# Surface chemistry of a minibinder interface on a ThiS family protein

## The site

The most distinctive residue of this site is an arginine in a loop of the target, which the starting binder surrounds with three acidic side chains. Beside it run a strip of hydrophobic and polar strand residues and a glycine-rich C-terminal tail. The target is a ThiS family protein from an unclassified planctomycete, and the binder is a 92-residue minibinder.

Target sequence: MKVRVSSHLFEYTDGRDELEATGATARELLRDLDGRHPGLYFRVVDEQGALRRHINVFLGNRAERDLDQPLGEVDRVHVLGALSGG

Starting binder sequence: MKKYEFLKDGFLKVAVFEDDEDVNVGFVLENAKSSEEIREKMKKIFKSLGVKIMVKDIISDGDLKFAAVIFDVEKGEKIIEALEKNGAKQIQ

This is the structural model for those sequences.
Amino acid sequence: MKVRVSSHLFEYTDGRDELEATGATARELLRDLDGRHPGLYFRVVDEQGALRRHINVFLGNRAERDLDQPLGEVDRVHVLGALSGG
Amino acid sequence: MKKYEFLKDGFLKVAVFEDDEDVNVGFVLENAKSSEEIREKMKKIFKSLGVKIMVKDIISDGDLKFAAVIFDVEKGEKIIEALEKNGAKQIQ
Repeated sequence: MKVRVSSHLFEYTDGRDELEATGATARELLRDLDGRHPGLYFRVVDEQGALRRHINVFLGNRAERDLDQPLGEVDRVHVLGALSGG
Repeated sequence: MKKYEFLKDGFLKVAVFEDDEDVNVGFVLENAKSSEEIREKMKKIFKSLGVKIMVKDIISDGDLKFAAVIFDVEKGEKIIEALEKNGAKQIQ
């Protein structure tokens, strides 16, 4: 499964914008990535297990904030940081 | 949490998530030739409201472009009104 990240996370991915992960949900993908990129999970997910408010996750072309939604036929996940628009 | 989607503007998908603290807006532009295309479309939407945005982080994946912006709740309410005038519909 391909997981693409924006520059907000490059500190945790050694500057890589595309990573390979295994999992049936976005949470599982992020936990799998954390095993190779320590700290990445908690930059995206808070201690209560919720997606951080300034982070967006796209399952294919669909925005989703429920990290436990089954991925189904999705083959790409995008994770990016939202900046204040104002 | 309320969710809205923009259903009628062809290639630009907009998802809005609203709660009592903020409004998070995610954008996907399909069949896009460049990252500038999604930036221009986002800026046009907000310019009509007098809202300036900075579109800094864009993920480009083939012909798909992804971006997001977050607003505090007071500004977010005006953003939701504008998005509804542009076709956004509450779905949750």

The arginine is the target's Arg53, and the binder's Asp19, Glu21 and Asp22 face it. Everything below, structures and outcomes alike, is computed from a model's own scoring of the interface; nothing is measured. Each mutant is built on the running best and compared with it.

## The central strands and the C-terminal tail

The first mutant is p.Val28Ile/p.Lys75Ala. In the binder's strand 3, Val28 packs against the target's Phe58 and Asn61; in helix 2, the Lys75 side chain hydrogen-bonds to the backbone of the target's Gly86. Applied to this binder, the pair is predicted to be strongly detrimental to binding the target, and the starting design remains the running best. The model no longer places the complex reliably, so there are no new contacts to read. Alanine cannot replace the lysine's hydrogen bond, which may contribute, but the two substitutions are not separated.

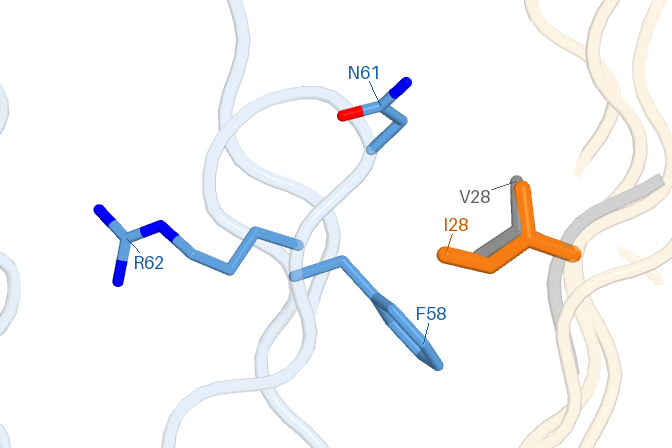
Close-up of p.Val28Ile near the target's Phe58, Asn61 and Arg62, with the old side chain gray, the new one orange and the target's residues blue. Dashes in these pictures mark polar contacts in a single prediction; the text follows the consensus of the predictions, so the two can differ.

The next mutant is p.Ile70Met/p.Gln92Asn. Ile70, in strand 5, packs on the target's Arg53 and Ala82, while its backbone pairs with Leu83 and Gly85 of the target; Gln92, in the terminal loop, has no steady contact. The pair is predicted to be favorable for binding and becomes the running best. Met70 keeps the backbone pairing and packs on the target's Arg53 and His54 instead. The longer side chain probably helps it reach His54, though the share owed to Asn92, which still touches nothing, is unknown.

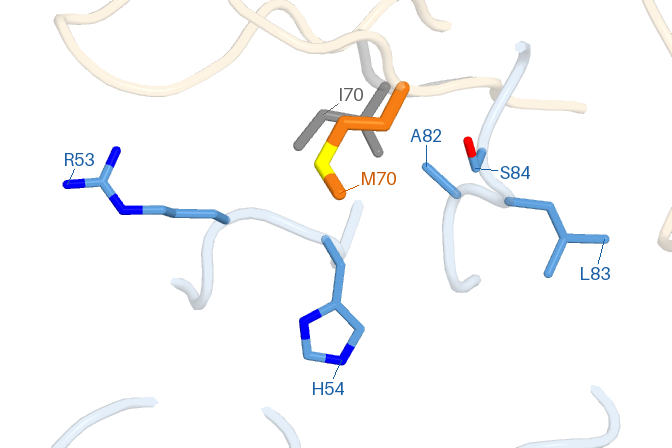
Close-up of p.Ile70Met with the target's Arg53, His54, Ala82, Leu83 and Ser84.

p.Asp22Gly/p.Asp61Asn changes two acidic residues. Asp22, in strand 3, packs on the target's Arg53. Asp61, in strand 4, forms salt bridges with the target's Arg4 and Arg76 and a hydrogen bond with its His78. Once both substitutions are introduced, the predicted interaction between this binder and the target weakens sharply, and the running best is kept. The complex loses its dependable placement. Asparagine carries no charge to offer the two arginines, a likely part of the cause, but glycine's share cannot be told apart.

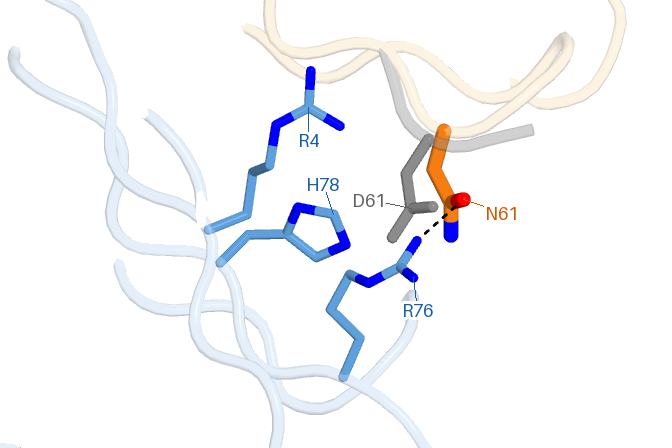
Close-up of p.Asp61Asn with the target's Arg4, Arg76 and His78.

p.Lys52Glu/p.Ala68Leu joins a loop position to a strand 5 position. Lys52 only grazes the target's Gly85, whereas Ala68 packs on Asn56 and Ala82 of the target. Introduced into this binder, the pair is a severe predicted setback for binding, and neither substitution is retained. No trustworthy arrangement of the two chains emerges. Leucine may be too bulky for the place alanine fills, although the reversed charge at position 52 came with it.

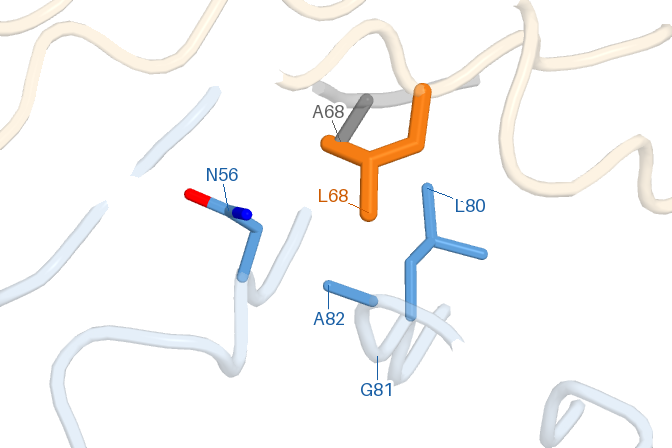
Close-up of p.Ala68Leu with the target's Asn56, Leu80, Gly81 and Ala82.

## Around Asn56 and the hydrophobic strip

p.Leu7Glu/p.Gly26Asn/p.Leu64Tyr alters strands 1, 3 and 5. Leu7 and Leu64 have no steady contact, and Gly26 lightly brushes the target's Asn56 and Phe58. The triple mutant vs. the running best: predicted stronger, so all three substitutions are carried forward. Asn26 now hydrogen-bonds to the target's Asn56 and packs on Asn56, Phe58 and Ala63; Tyr64 hydrogen-bonds to and packs on Asn61 of the target. Glu7 remains without contact. The new polar side chains plausibly suit the two target asparagines, but no single substitution can claim the gain.

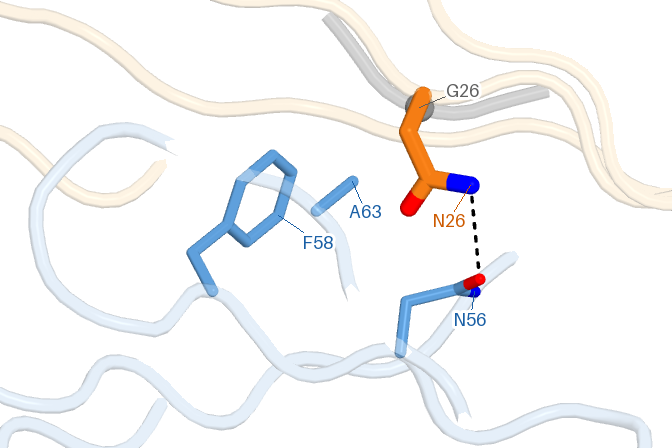
Close-up of p.Gly26Asn with the target's Asn56, Phe58 and Ala63.

p.Val28Phe/p.Ile59Glu changes two hydrophobic residues. Val28 packs on the target's Phe58 and Asn61; Ile59, in strand 4, packs on its Arg4, Val5, Ser6, His78 and Leu80. The outcome of the pair is a large predicted loss of binding to the target, and the running best is unchanged. Phe28 keeps only Asn61, and Glu59 is left with glancing contacts. A charged side chain probably sits poorly beside Val5 and Leu80 of the target, though Phe28 may also contribute.

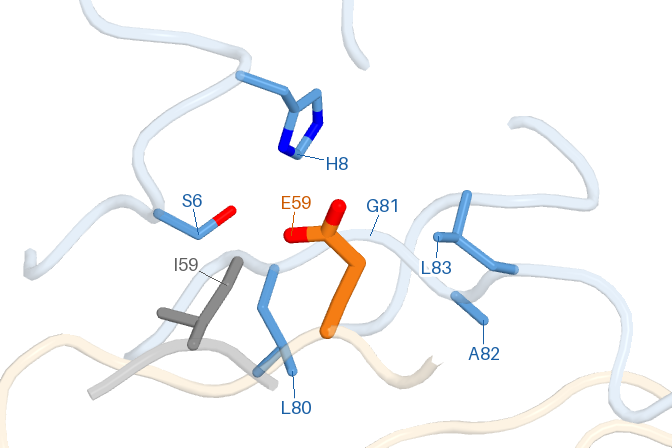
Close-up of p.Ile59Glu with the target's Ser6, His8, Leu80, Gly81, Ala82 and Leu83, the old binder laid onto the new pose.

p.Lys3Tyr/p.Phe66Tyr/p.Met70Ile includes a return to isoleucine at position 70. Lys3, in strand 1, hydrogen-bonds to the backbone of the target's Ala63; Phe66, in strand 5, packs on Phe58, Asn61 and His78 of the target; Met70 packs on its Arg53 and His54. Applied to this binder, the triple mutant is predicted to be highly detrimental to binding the target, and it is set aside. Tyr3 keeps its hydrogen bond, Tyr66 gains one with the target's His78 while losing Asn61, and Ile70 exchanges Arg53 for Ala82. These modest shifts do not explain so large a drop.

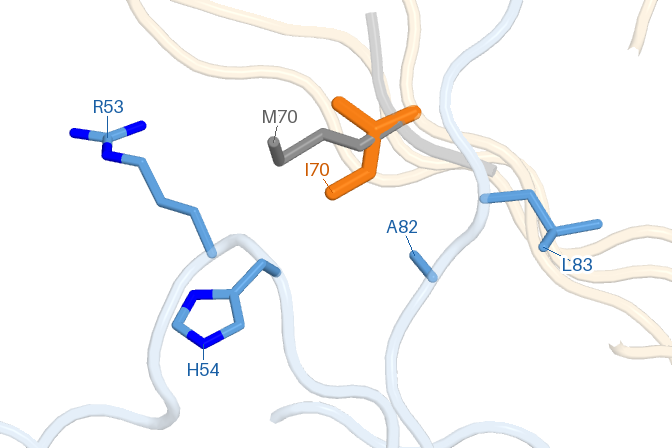
Close-up of p.Met70Ile with the target's Arg53, His54, Ala82 and Leu83.

## The Ser6 loop and the Arg53 corner

p.Glu21Ala/p.Asp57Leu/p.Ala67Asn touches two loops and strand 5. Glu21 forms a salt bridge with the target's Arg53; Asp57 hydrogen-bonds to the target's Ser6, Ser7 and His8; Ala67 barely meets its Phe58 and Leu80. The triple mutant is predicted to be very unfavorable for binding, leaving the running best in place. The modelled complex is not dependable. Leucine cannot hydrogen-bond to the serines through its side chain, a probable factor among three changes.

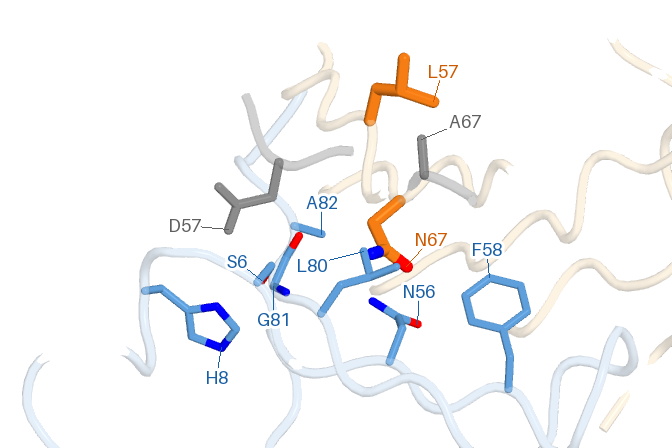
Close-up of p.Asp57Leu and p.Ala67Asn with the target's Ser6, His8, Asn56, Phe58, Leu80, Gly81 and Ala82, the variant laid onto the earlier design's pose.

p.Asp57Ser/p.Ile59Lys returns to two positions already discussed, with Asp57 bonded to the Ser6 to His8 stretch of the target and Ile59 packed across its Arg4, Val5, Ser6, His78 and Leu80. Once the pair is introduced, the predicted interaction between this binder and the target weakens greatly, and the running best holds. Ser57 packs on the target's Leu83 without the former hydrogen bonds, and Lys59 keeps only Ser6 and Leu80. Charge amid a largely hydrophobic contact is again a likely cost, inseparable from the loss at position 57.

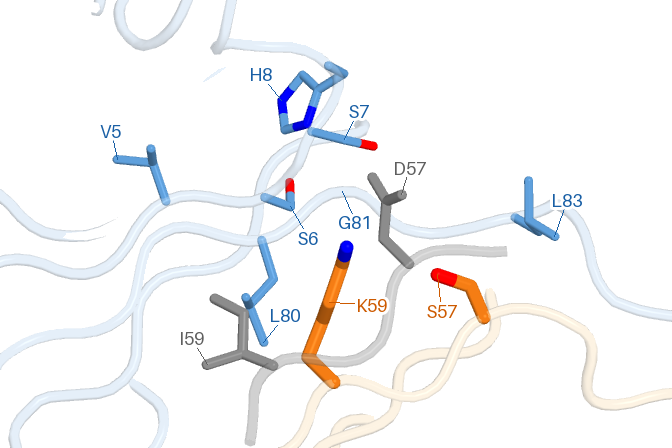
Close-up of p.Ile59Lys and p.Asp57Ser with the target's Val5, Ser6, Ser7, His8, Leu80, Gly81 and Leu83.

p.Glu21Trp/p.Ala68Met puts larger side chains at both positions. Glu21 packs on and forms a salt bridge with the target's Arg53, and Ala68 packs on its Asn56. Introduced into this binder, the pair is a major predicted setback for binding and is not adopted. Trp21 still packs on Arg53 without the salt bridge, while Met68 spreads over the target's Asn56, Leu80, Gly81 and Ala82. More contact does not bring a better prediction here; methionine's bulk may disturb the fit, but tryptophan is a confounder.

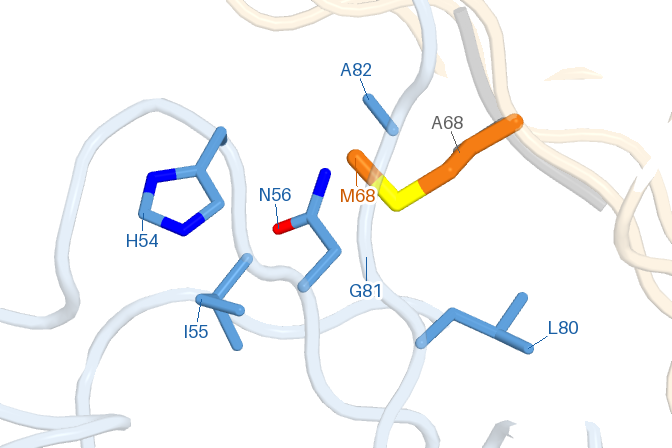
Close-up of p.Ala68Met with the target's His54, Ile55, Asn56, Leu80, Gly81 and Ala82.

p.Glu21Lys/p.Val51Ile tests the Arg53 contact with the opposite charge. Glu21 has the salt bridge just described, and Val51, in a loop, has no steady contact. The pair vs. the running best: predicted equivalent, so the running best stays. Lys21 makes no steady contact, presumably because two positive charges repel, and Ile51 makes none either. Other acidic residues near the target's Arg53 may cover for the missing glutamate.

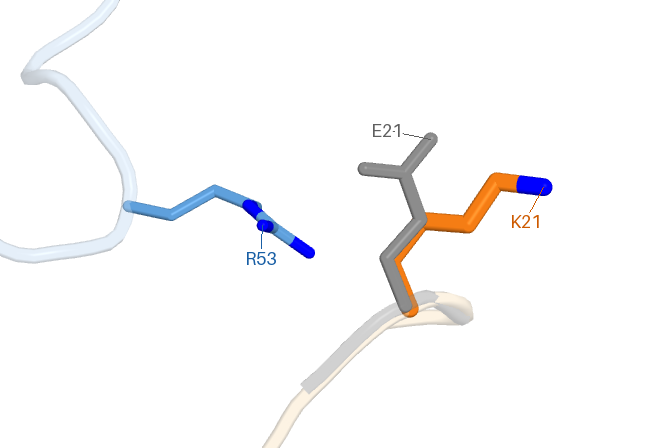
Close-up of p.Glu21Lys with the target's Arg53.

## The edge by Gly85

p.Ile58Val/p.Val69Ile exchanges similar hydrophobic residues. Ile58, in a loop, has no steady contact; Val69, in strand 5, skims the target's Ala82, Leu83 and Gly85. The outcome of the pair is a clear predicted loss of binding to the target, and the previous residues stay. Position 69 keeps the same light touches, while packing by the binder's Asn24 on Asn56 and by its Met54 on Leu83 disappears. Nothing in the direct contacts accounts for this.

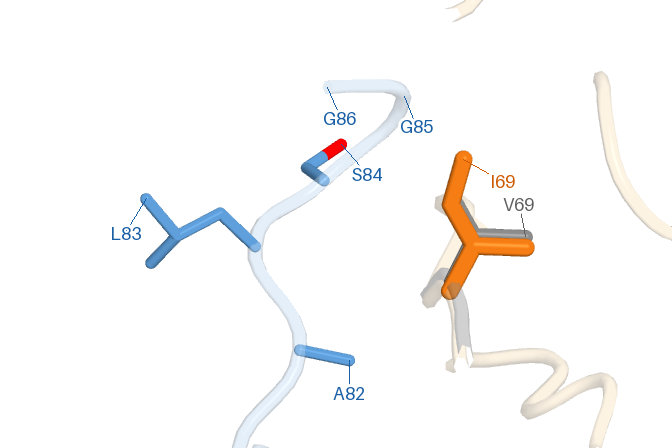
Close-up of p.Val69Ile with the target's Ala82, Leu83, Ser84, Gly85 and Gly86.

p.Phe27Val/p.Phe71Trp alters two aromatic positions. Phe27, in strand 3, lightly touches the target's Phe58, and Phe71, in strand 5, packs on its Gly85. Applied to this binder, the pair is predicted to be severely detrimental to binding the target, and the running best persists. Val27 keeps its light touch, but Trp71 hardly meets Gly85. The larger ring system may fit poorly against the glycine, though Val27 could matter too.

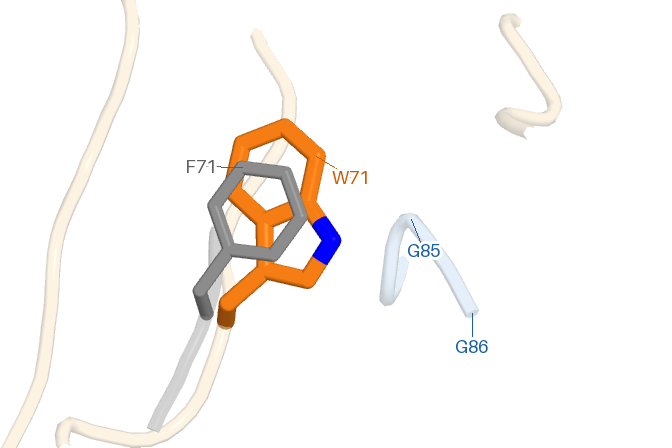
Close-up of p.Phe71Trp with the target's Gly85 and Gly86.

p.Met1Trp/p.Glu21Trp/p.Phe71Asn spans both ends of the interface. Met1, in a loop, packs on the target's Arg65, Glu21 pairs with its Arg53, and Phe71 packs on its Gly85. The triple mutant is predicted to be deeply unfavorable for binding and is dropped. The binder's placement becomes unreliable. Asparagine gives up the hydrophobic surface of Phe71, one plausible cause among three.

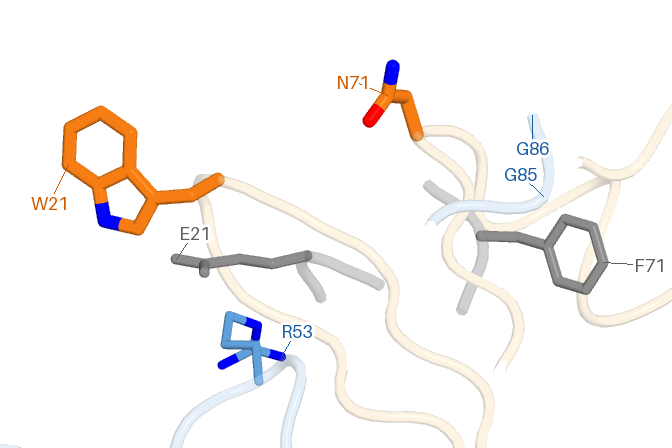
Close-up of p.Glu21Trp and p.Phe71Asn with the target's Arg53, Gly85 and Gly86, the variant laid onto the earlier design's pose.

## Arg53 and the core strands

p.Asp22Val/p.Asn86Glu removes one acid and adds another elsewhere. Asp22 packs on and forms a salt bridge with the target's Arg53; Asn86, in helix 2, has no steady contact. Once the pair is introduced, the predicted interaction between this binder and the target strengthens, and the pair joins the running best. Val22 still packs on Arg53, the binder's Asp20 now forms a salt bridge with it, and Glu86 remains without contact. Neighboring acids probably satisfy the arginine's charge, leaving position 22 free to be hydrophobic, but the effect of Glu86 is not isolated.

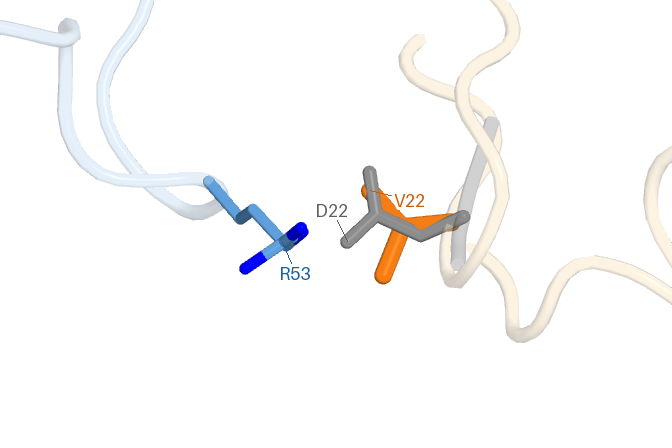
Close-up of p.Asp22Val with the target's Arg53.

p.Lys3Met/p.Asp61Asn/p.Phe66Arg alters three contact residues. Lys3 hydrogen-bonds to the backbone of the target's Ala63; Asp61 has its salt bridge with Arg76 and hydrogen bond with His78 of the target; Phe66 packs on its Phe58, Asn61 and His78. Introduced into this binder, the triple mutant is a profound predicted setback for binding, and the running best remains. No credible pose results. Loss of the negative charge opposite Arg76 is a likely contributor, as is a charged arginine in place of Phe66.

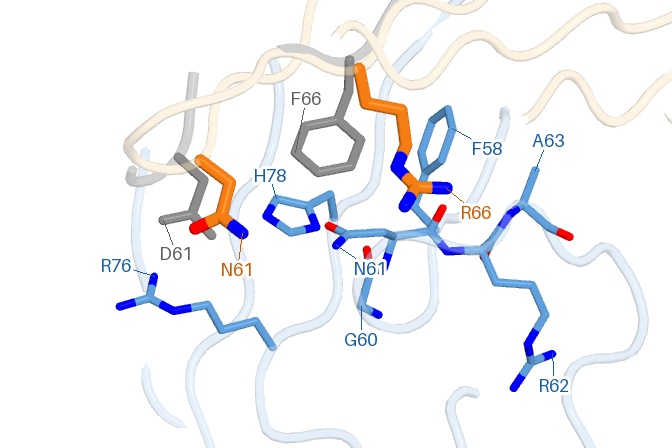
Close-up of p.Phe66Arg and p.Asp61Asn with the target's Phe58, Gly60, Asn61, Arg62, Ala63, Arg76 and His78, the variant laid onto the earlier design's pose.

p.Val28Ala/p.Lys65Arg trims one side chain and retains charge at another. Val28 packs on the target's Phe58 and Asn61; Lys65, in strand 5, has no steady contact. The pair vs. the running best: equivalent, as predicted, so it is not carried forward. Ala28 still packs on both target residues, and Arg65 touches nothing steadily. A small hydrophobic residue seems sufficient here.

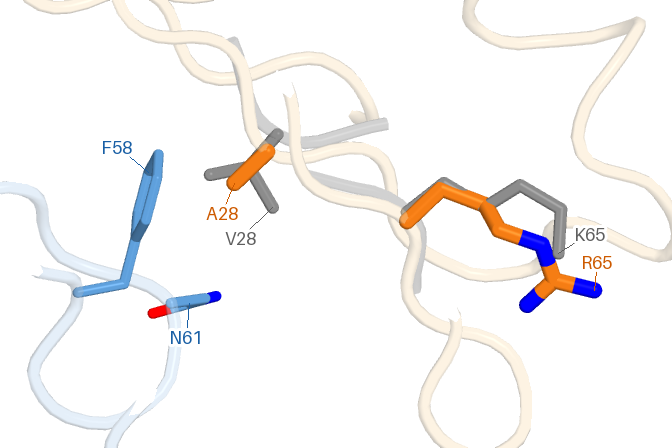
Close-up of p.Val28Ala and p.Lys65Arg with the target's Phe58 and Asn61.

The overall best is therefore the p.Asp22Val/p.Asn86Glu mutant, which also carries p.Leu7Glu, p.Gly26Asn, p.Leu64Tyr, p.Ile70Met and p.Gln92Asn. It is predicted to bind far better than the starting design.

Final binder sequence: MKKYEFEKDGFLKVAVFEDDEVVNVNFVLENAKSSEEIREKMKKIFKSLGVKIMVKDIISDGDYKFAAVMFDVEKGEKIIEALEKEGAKQIN

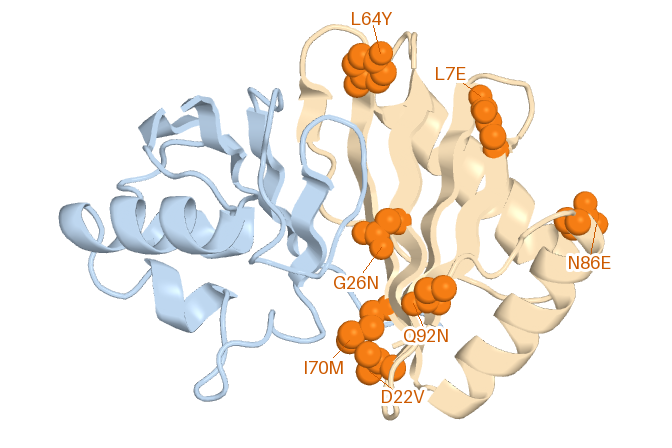
The whole final complex, with the target pale blue, the binder pale orange and the side chains that differ from the start shown as orange spheres.

## What this target wants from a binder

The predictions favor acidic residues around the target's Arg53, but not at every position. Asp19, Asp20 and Glu21 all pair with it in the final model, yet valine is accepted at 22 and lysine at 21, each alongside another change. Tryptophan at 21 appears only in mutants that fare far worse, always with other substitutions.

Asp61 is the acid to keep, opposite the target's Arg76 and His78: both mutants with asparagine there fall sharply, though neither isolates it. Asp57 likewise merits keeping for the target's Ser6 and Ser7, since leucine and serine both accompany large losses.

Along the strands, the predictions favor hydrophobic Ile59 and Phe66, and speak against charge at either. Position 28 suits small valine or alanine; isoleucine and phenylalanine occur only in much weaker mutants. Ala68 is best left small, and Phe71 best left as phenylalanine beside the target's Gly85. Methionine at 70 is favored over isoleucine, with the caveat that other substitutions accompany both comparisons.

Polar side chains at 26 and 64 suit the target's Asn56 and Asn61, as asparagine and tyrosine show together. What to avoid, then, is charge in the hydrophobic strip, bulk at the tight positions and loss of Asp61. Extra contact alone is no guide, and because the substitutions were tested in groups, each of these preferences remains provisional.